# Fitting an antibody to the charged helices of an exonuclease subunit

This site posed a problem of mixed chemistry: a binder had to cover hydrophobic side chains on a helical surface while accommodating the acidic and basic residues around them. The target was the exodeoxyribonuclease VII small subunit from Bacteroidota, and the binder was an antibody Fv. All structures and binding outcomes here were computed rather than measured.

Target sequence: MLLKKQKMNLTYSKAYTELSKLVEQIEDDKIQLDTLADKVRQAKELIEFCETRLRVIDCNINSVLTEKKSNARKKDS

Starting Fv: VH: QVQLVESGGGVVQPGRSLRLSCAASGFTFSDYFTHWVRQTTGKGLEWVAIILRSGVFQYYADSVKGRLTISRDNSKNTLYLQMNSLRVEDTALYYCARSLKIGDKHTDVFDIWGQGTMVTVSS VL: DIQMTQSPSTLSASVGDRVTITCRASQSISNYLAWYQQKPGKAPNLLIYKASTLQSGVPSRFSGSGSGTEFTLTISSLQPDDFATYYCQQDFGTPTFGQGTRVEIK

Structure prediction before any mutation:
């Protein structure tokens, strides 16, 4: 086992909170097209950070962003 | 030449502020997580802060939280450290550093460092 | 934070000697350990990451081993360029460094 769950408490928690805020902004039906691309890029970066720091637990954020991208994708992903 | 160059250090009184800059060249700055790390004779090497590529997320050592702020301007290839409410224990040589990437994944290991800029906080 | 403790603090050796430096973590860090070399007036220079992987350009006389809580840096045959201070650093959690090991000429 290369990972230790307890190591990720504070850093992971803060990053996950920021990612959750981004996901809410991306899921807003009224999000502007020129803003959406930036938010998606930021979310992907946070997912990378979460994945490298959460070595034992899969990050479910990939599935949420994939679902949102499918629903709103034609706007500029 | 892959290079990081710090500037903005100096001698200041406790409670004052300084802003450090780190100019990057020779690589795509916007592709990397970047950090500040400081060094003293007494405490050795101490990690200070990280900022992700876009600046979407920053994280700080407990010893500096609320007083130091890391930021970046990718259009200027520059990393910053705003240092407020400085204390004597903030006296150190401050390095900017680049995260080593293995493939496309960042680590918190540092493969490129600047030369450092000295911050001295004394009465 | 994860405390990193190096031993010895100072080591005297001759050119050609085999040198071993130990780094101990206060909890398991798997293989998330790096080694740096620092010469006076210079920034640290990355030698090894993931406990045992040599950074590009680093001489093969340097090697690293260990996992969990105990790690070693070995210089198989010390050269004049190797007199420096060596630091271990974990990146399992918030980065922390050992206090350093100074390798001096005997």
């Amino acid at each position: 086992m290369l990972l230790k769950k307890q190591k990720m408490n504070l850093t992971y928690s803060k990053a996950y909170t920021e990612l959750s805020k981004l996901v809410e902004q991306i899921e807003d039906d009224k999000i502007q097209l020129d803003t959406l691309a930036d938010k998606v890029r930021q979310a992907k970066e946070l997912i990378e950070f979460c994945e490298t720091r959460l070595r034992v637990i899969d990050c479910n954020i990939n599935s949420v962003l994939t679902e949102k991208k499918s629903n709103a994708r034609k706007k500029d992903s | 030449q892959v290079q990081l160059v710090e500037s903005g250090g100096g001698v200041v009184q406790p409670g004052r502020s300084l802003r450090l800059s780190c100019a990057a060249s020779g690589f795509t700055f916007s592709d990397y997580f970047t950090h500040w790390v400081r060094q003293t004779t007494g405490k050795g090497l101490e990690w200070v802060a990280i900022i992700l590529r876009s600046g979407v997320f920053q994280y700080y050592a407990d010893s500096v939280k609320g007083r130091l702020t890391i930021s970046r301007d990718n259009s200027k290839n520059t990393l910053y450290l705003q240092m407020n409410s400085l204390r004597v224990e903030d006296t150190a040589l401050y390095y900017c550093a680049r995260s080593l990437k293995i493939g496309d994944k960042h680590t918190d290991v540092f493969d490129i460092w600047g030369q450092g800029t000295m911050v001295t906080v004394s009465s | 934070d994860i405390q990193m403790t190096q031993s010895p603090s100072t080591l005297s050796a001759s050119v050609g000697d085999r040198v071993t430096i130990t780094c101990r973590a206060s909890q398991s860090i798997s293989n998330y350990l790096a080694w740096y070399q620092q010469k006076p007036g210079k920034a640290p220079n990355l030698l090894i990451y993931k406990a045992s992987t040599l950074q590009s350009g680093v001489p093969s006389r340097f090697s690293g081993s260990g996992s969990g809580t105990e790690f070693t840096l070995t210089i198989s045959s010390l050269q004049p360029d190797d007199f420096a201070t060596y630091y271990c650093q974990q990146d399992f959690g918030t980065p922390t460094f050992g206090q350093g090991t100074r390798v001096e000429i005997k």

Heavy and light chain residues carry the prefixes H: and L:, numbered sequentially along each chain; unprefixed residues belong to the target. Each mutant was made from the parent, the best design up to that point.

At the start, H:Leu52, H:Val56 and H:Phe57 covered the patch formed by Leu46 and Phe49. H:Ser54 hydrogen-bonded to Glu45, H:Arg53 paired with Glu45 and Glu48, and H:Asp108 paired with the target's Arg53. L:Tyr32 and L:Phe92 lay against Arg55.

## The loops facing the target's arginines

The mutant combining H:aspartate 108 to serine with L:serine 30 to threonine was predicted to underperform the parent and was dropped. It could not be placed reliably on the target. L:Ser30 had made no lasting contact, so removing the charge that paired with Arg53 seemed the likelier cause.

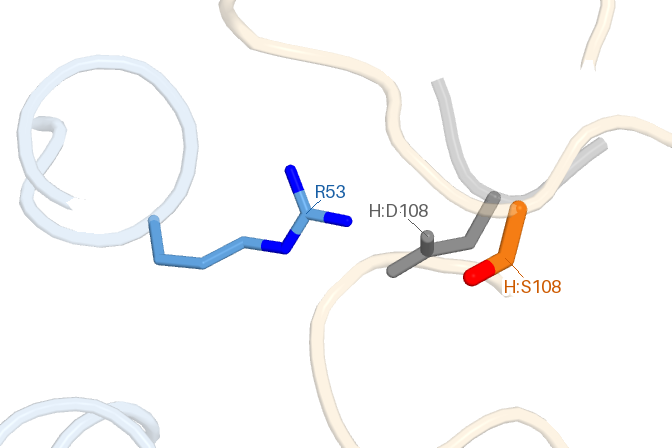
H:aspartate 108 to serine near Arg53, with the mutant overlaid on the parent's pose, the old side chain gray, the new one orange and the target blue. In every panel, a dashed line is a polar contact in that particular model; the text goes by what most predictions agree on, which may be fewer bonds.

In this binder, H:threonine 107 to glutamine with L:phenylalanine 92 to valine boosted predicted binding, and both were kept. The longer glutamine hydrogen-bonded to Arg55, whereas threonine had lacked a steady partner. L:Val92 touched Val56 and Cys59 as well as the ring's former neighbor, Arg55. The pose shifted, pairing H:Asp62 with Lys7 but breaking the salt bridge from H:Arg53 to Glu45. Neither mutation could be credited alone.

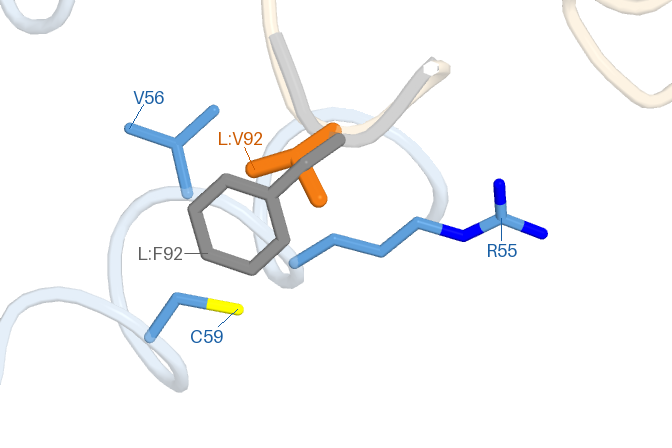
L:phenylalanine 92 to valine beside Arg55, Val56 and Cys59, with the old binder overlaid on the new pose.

Given L:asparagine 31 to glutamine and L:tyrosine 32 to arginine, the model expected diminished binding. Neither residue at L:31 engaged the target. The tyrosine had rested on Arg55 and Cys59, while the arginine only grazed Val56 in a shifted pose. A positive charge was plausibly a poor replacement for a ring beside Arg55.

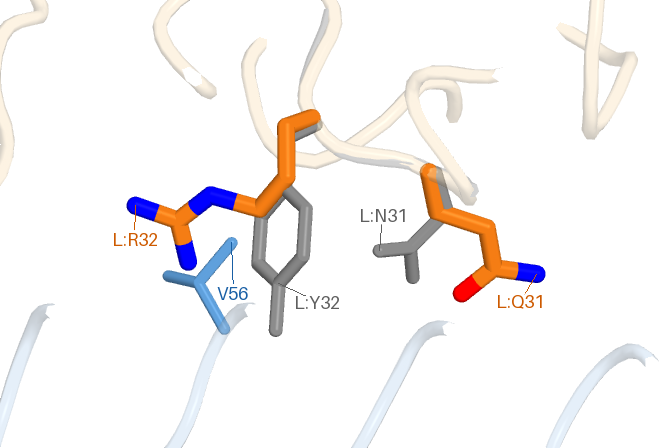
L:tyrosine 32 to arginine and L:asparagine 31 to glutamine with Val56, the old binder overlaid on the new pose.

## The hydrophobic patch and its polar rim

H:phenylalanine 57 to lysine with L:glycine 93 to serine rendered the binder far less potent in the prediction, with no dependable pose. The ring had spanned Lys14, Ala15, Glu18, Leu46 and Phe49, a surface that flexible, charged lysine probably covered poorly. Serine may also have crowded Arg53 and Val56, which the glycine had just brushed.

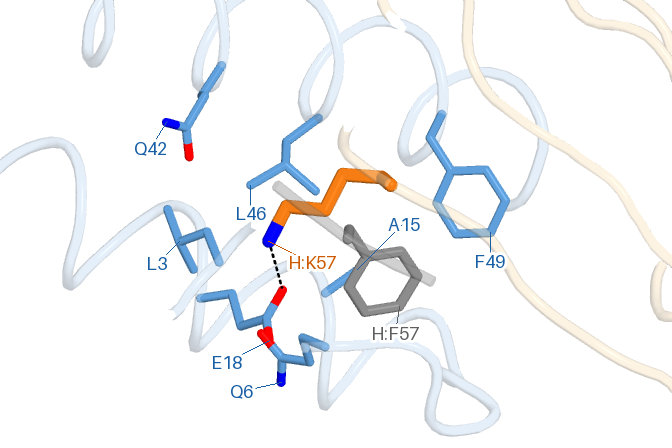
H:phenylalanine 57 to lysine among Ala15, Glu18, Leu46 and Phe49.

The pair H:serine 54 to arginine and L:serine 28 to lysine fell far below the parent in computed binding. No convincing complex emerged. L:Ser28 had scarcely reached Cys59, but H:Ser54 had held Glu45 through backbone and side-chain hydrogen bonds. Arginine may have been too large for that arrangement despite its complementary charge.

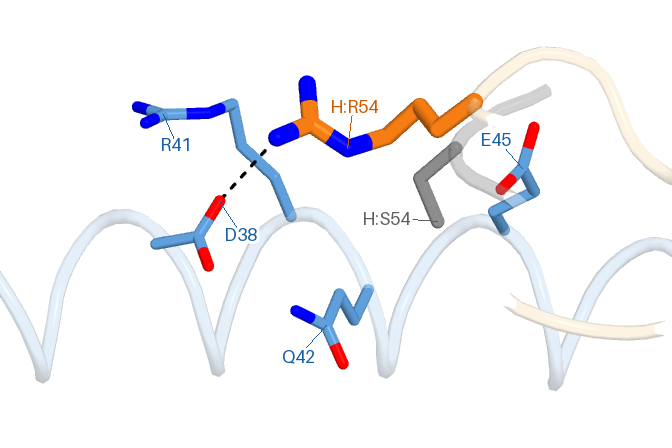
H:serine 54 to arginine near Asp38, Arg41, Gln42 and Glu45.

H:isoleucine 50 to leucine with L:aspartate 91 to glutamate reduced modelled binding. Both preserved their contacts, H:50 with Phe49 and L:91 with Arg55. However, the binder moved: H:Tyr59 gained a hydrogen bond to Glu18, while H:Val56 left Glu45 and Leu46, and H:Phe33 left Glu45. Even conservative changes in shape apparently disturbed packing elsewhere.

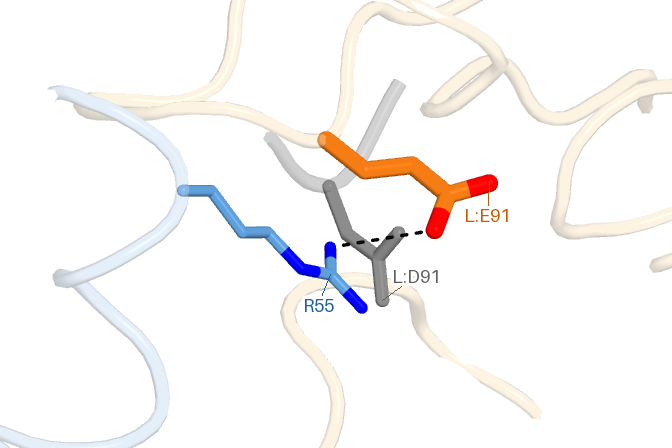
L:aspartate 91 to glutamate beside Arg55.

With H:aspartate 108 to glycine and L:asparagine 31 to methionine, weaker binding was expected. The salt bridge to Arg53 gave way to a glancing contact with Arg55, and the shifted pose drew H:Val56 off Glu45 and Leu46. L:31 still had no steady partner, which pointed toward the missing carboxylate.

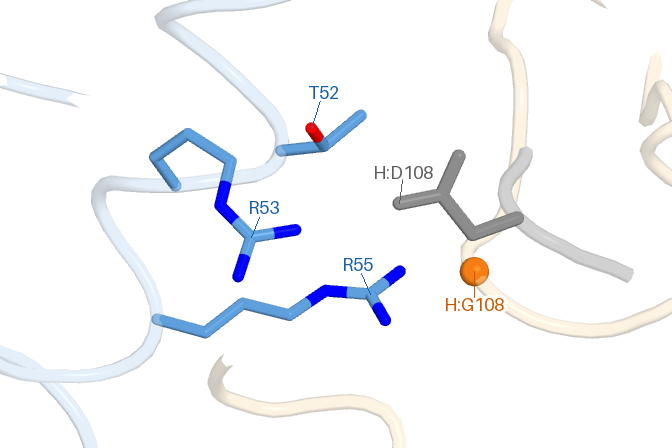
H:aspartate 108 to glycine near Thr52, Arg53 and Arg55.

H:phenylalanine 33 to tyrosine and H:phenylalanine 57 to tyrosine made the binder less potent in the model. H:Tyr33 gained hydrogen bonds to Glu48 and the Phe49 backbone. As the pose changed, though, H:Tyr57 gave up Lys14, Ala15 and Phe49 for Gln42, H:Ile50 left Phe49, and H:Leu52 left Leu46. The new polar bonds seemingly did not repay the lost hydrophobic packing.

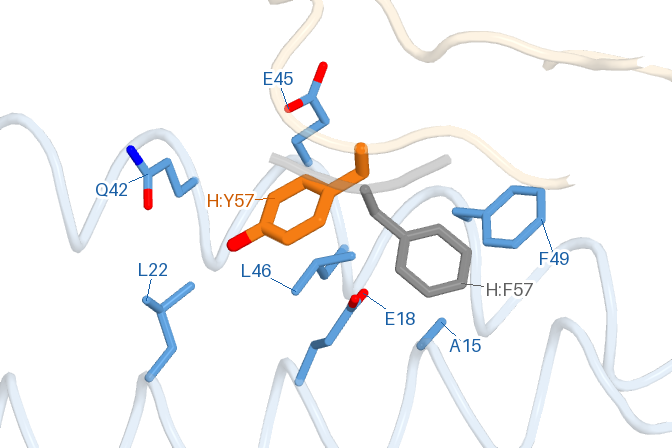
H:phenylalanine 57 to tyrosine among Ala15, Glu18, Gln42, Leu46 and Phe49.

The mutant carrying H:leucine 52 to tyrosine and L:glycine 93 to tyrosine was predicted to underperform the parent by a wide margin. The leucine had nestled against Glu45, Leu46 and Phe49, and the glycine had lain near Arg53 and Val56. Either ring might have been too bulky, but there was no reliable pose to show it.

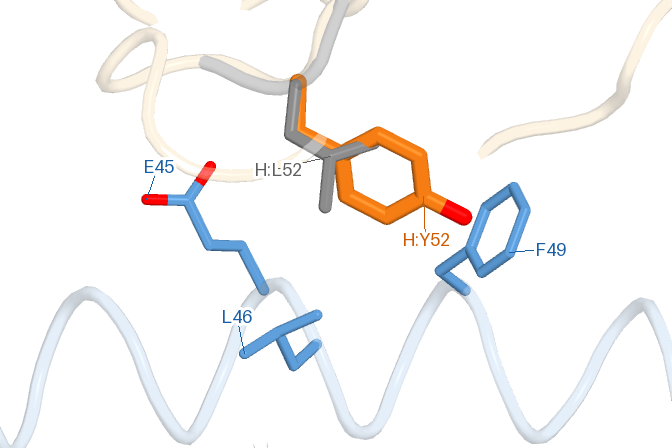
H:leucine 52 to tyrosine against Glu45, Leu46 and Phe49, with the mutant overlaid on the parent's pose.

## Around Arg53, Arg55 and Val56

H:aspartate 108 to asparagine with L:glycine 93 to asparagine reduced predicted binding. L:Asn93 gained a backbone hydrogen bond with Arg53 and packed against Val56, but H:Asn108 lost the salt bridge and merely skimmed Thr52 and Arg53. H:Asp62 also parted from Lys7. Since asparagine resembles aspartate in size, charge again appeared to matter at H:108.

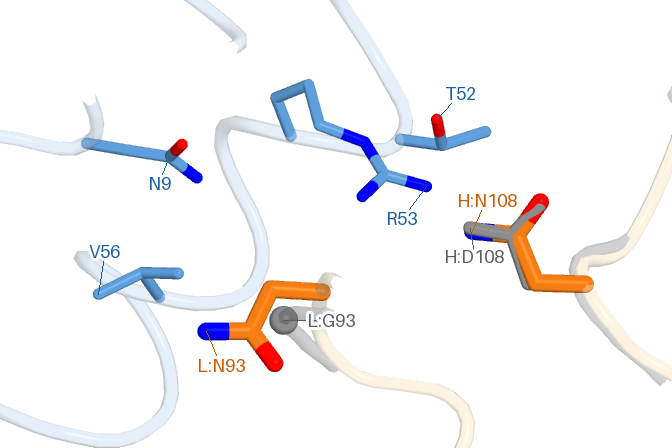
L:glycine 93 to asparagine and H:aspartate 108 to asparagine near Asn9, Thr52, Arg53 and Val56.

Given H:tyrosine 59 to glutamine and L:valine 92 to phenylalanine, the model expected improved binding, and this mutant became the parent. The tyrosine had engaged Thr11 and Lys14; glutamine lay against Thr11 and Phe49 and hydrogen-bonded to Arg53. The restored L:Phe92 lost Cys59 but added a backbone hydrogen bond with Arg55, which H:Gln107 released as the pose moved. Both directions of the L:92 exchange had now accompanied predicted gains, so its own contribution remained unclear.

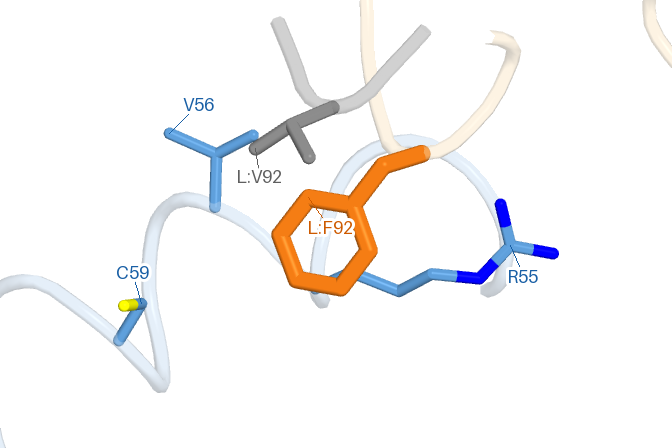
L:valine 92 to phenylalanine beside Arg55, Val56 and Cys59.

L:tyrosine 32 to tryptophan with L:threonine 94 to tyrosine left the binder far less potent in the prediction. Tryptophan still lay against Arg55, and L:94 remained marginal to the interface. L:Phe92 lost its backbone bond with Arg55, while H:Asp62 and L:Asp1 gained salt bridges to Lys7. These contacts did not explain so large a decline.

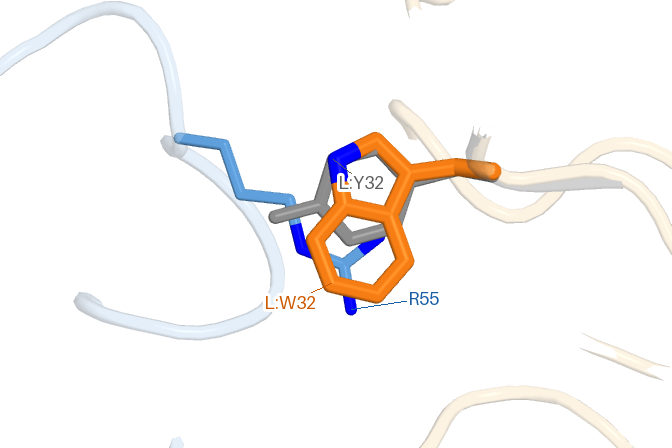
L:tyrosine 32 to tryptophan beside Arg55, with the old binder overlaid on the new pose.

## Along the helix from Glu45 to Cys59

Together, H:valine 56 to serine and H:phenylalanine 57 to leucine trailed the parent in computed binding. Serine exchanged valine's packing against Gln42, Glu45 and Leu46 for a hydrogen bond to Glu45. Leucine kept the ring's partners, but H:Ile50 lost Phe49. Thinner hydrophobic coverage was a plausible cause.

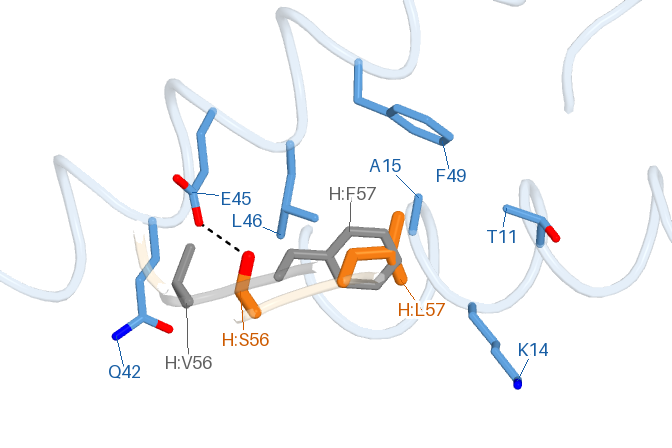
H:phenylalanine 57 to leucine and H:valine 56 to serine near Lys14, Ala15, Glu45, Leu46 and Phe49.

H:histidine 106 to asparagine with H:aspartate 108 to glutamate boosted modelled binding, and both were carried forward. H:Asn106 kept the backbone hydrogen bond with Glu48 but shed histidine's packing against Glu48 and Thr52. H:Glu108 retained the salt bridge to Arg53. Its longer reach may have eased that pairing, though the contacts showed no clear reason for the gain.

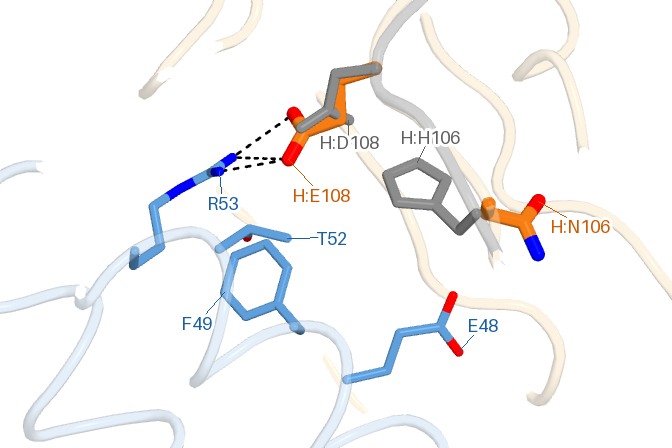
H:histidine 106 to asparagine and H:aspartate 108 to glutamate beside Glu48, Phe49, Thr52 and Arg53.

With H:serine 54 to threonine and H:glutamate 108 to arginine, greatly diminished binding was expected. Threonine preserved the hydrogen bonds to Glu45 and added packing against Arg41, Gln42 and Glu45. H:Arg108 rested on Thr52, and the target's Arg53 lost both its salt bridge and its bond to H:Gln59. Charge reversal was the stronger suspect.

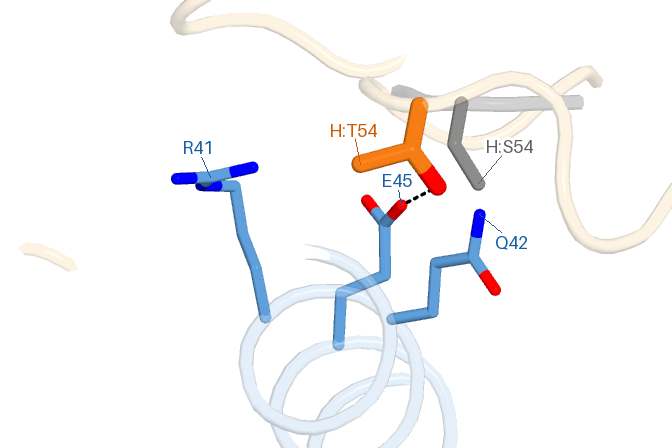
H:serine 54 to threonine beside Arg41, Gln42 and Glu45.

H:arginine 53 to asparagine with L:phenylalanine 92 to valine was predicted to make the binder less potent than the parent. Asparagine retained the backbone bond with Glu45 but could not form arginine's salt bridges to Glu45 and Glu48. Valine still touched Arg55, Val56 and Cys59 but lacked the backbone bond with Arg55. Either loss could have contributed.

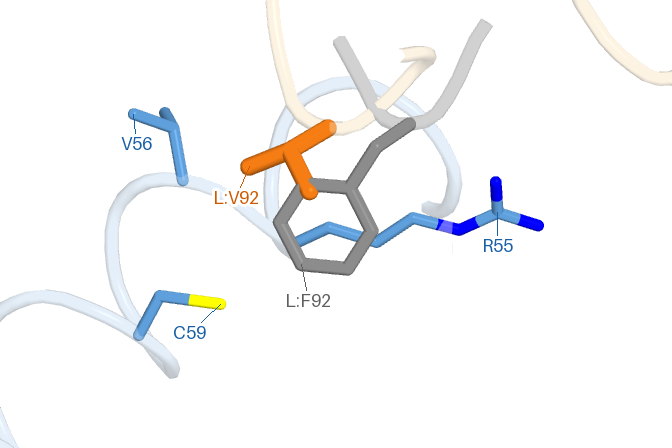
L:phenylalanine 92 to valine against Arg55, Val56 and Cys59.

## The whole interface

The best design carried H:Gln59, H:Asn106, H:Gln107 and H:Glu108 with the original light chain. It was predicted to bind far better than the starting Fv, and its interface was modelled with confidence.

Final Fv: VH: QVQLVESGGGVVQPGRSLRLSCAASGFTFSDYFTHWVRQTTGKGLEWVAIILRSGVFQQYADSVKGRLTISRDNSKNTLYLQMNSLRVEDTALYYCARSLKIGDKNQEVFDIWGQGTMVTVSS VL: DIQMTQSPSTLSASVGDRVTITCRASQSISNYLAWYQQKPGKAPNLLIYKASTLQSGVPSRFSGSGSGTEFTLTISSLQPDDFATYYCQQDFGTPTFGQGTRVEIK

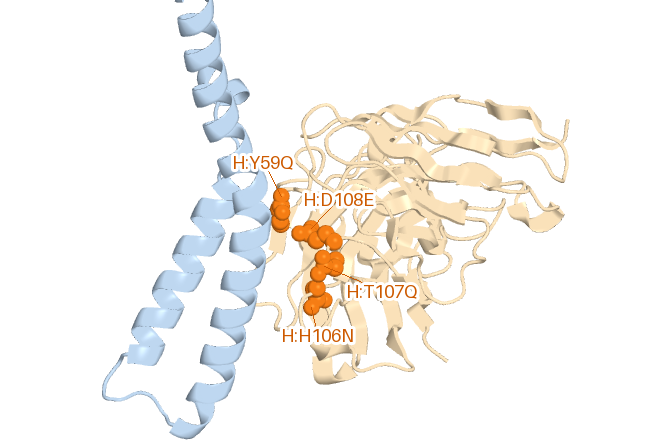
The final complex, with the target pale blue, the binder pale orange and the side chains that differ from the start as orange spheres.

Because mutations came in pairs, preferences at single positions remained inferences. The predictions favored a hydrophobic center of H:Ile50, H:Leu52, H:Val56 and H:Phe57 over Leu46 and Phe49. Around it, they favored complementary polar groups: small H:Ser54 at Glu45, basic H:Arg53 at Glu45 and Glu48, and an acid at H:108 joining H:Gln59 at the target's Arg53. Arg55 was best served by L:Tyr32 and backbone hydrogen bonds involving L:Asp91 and L:Phe92.

The predictions argued against neutralizing or reversing the charge at H:108, making the hydrophobic center more polar, replacing L:Tyr32 with arginine or tryptophan, and enlarging H:Ser54 or L:Gly93.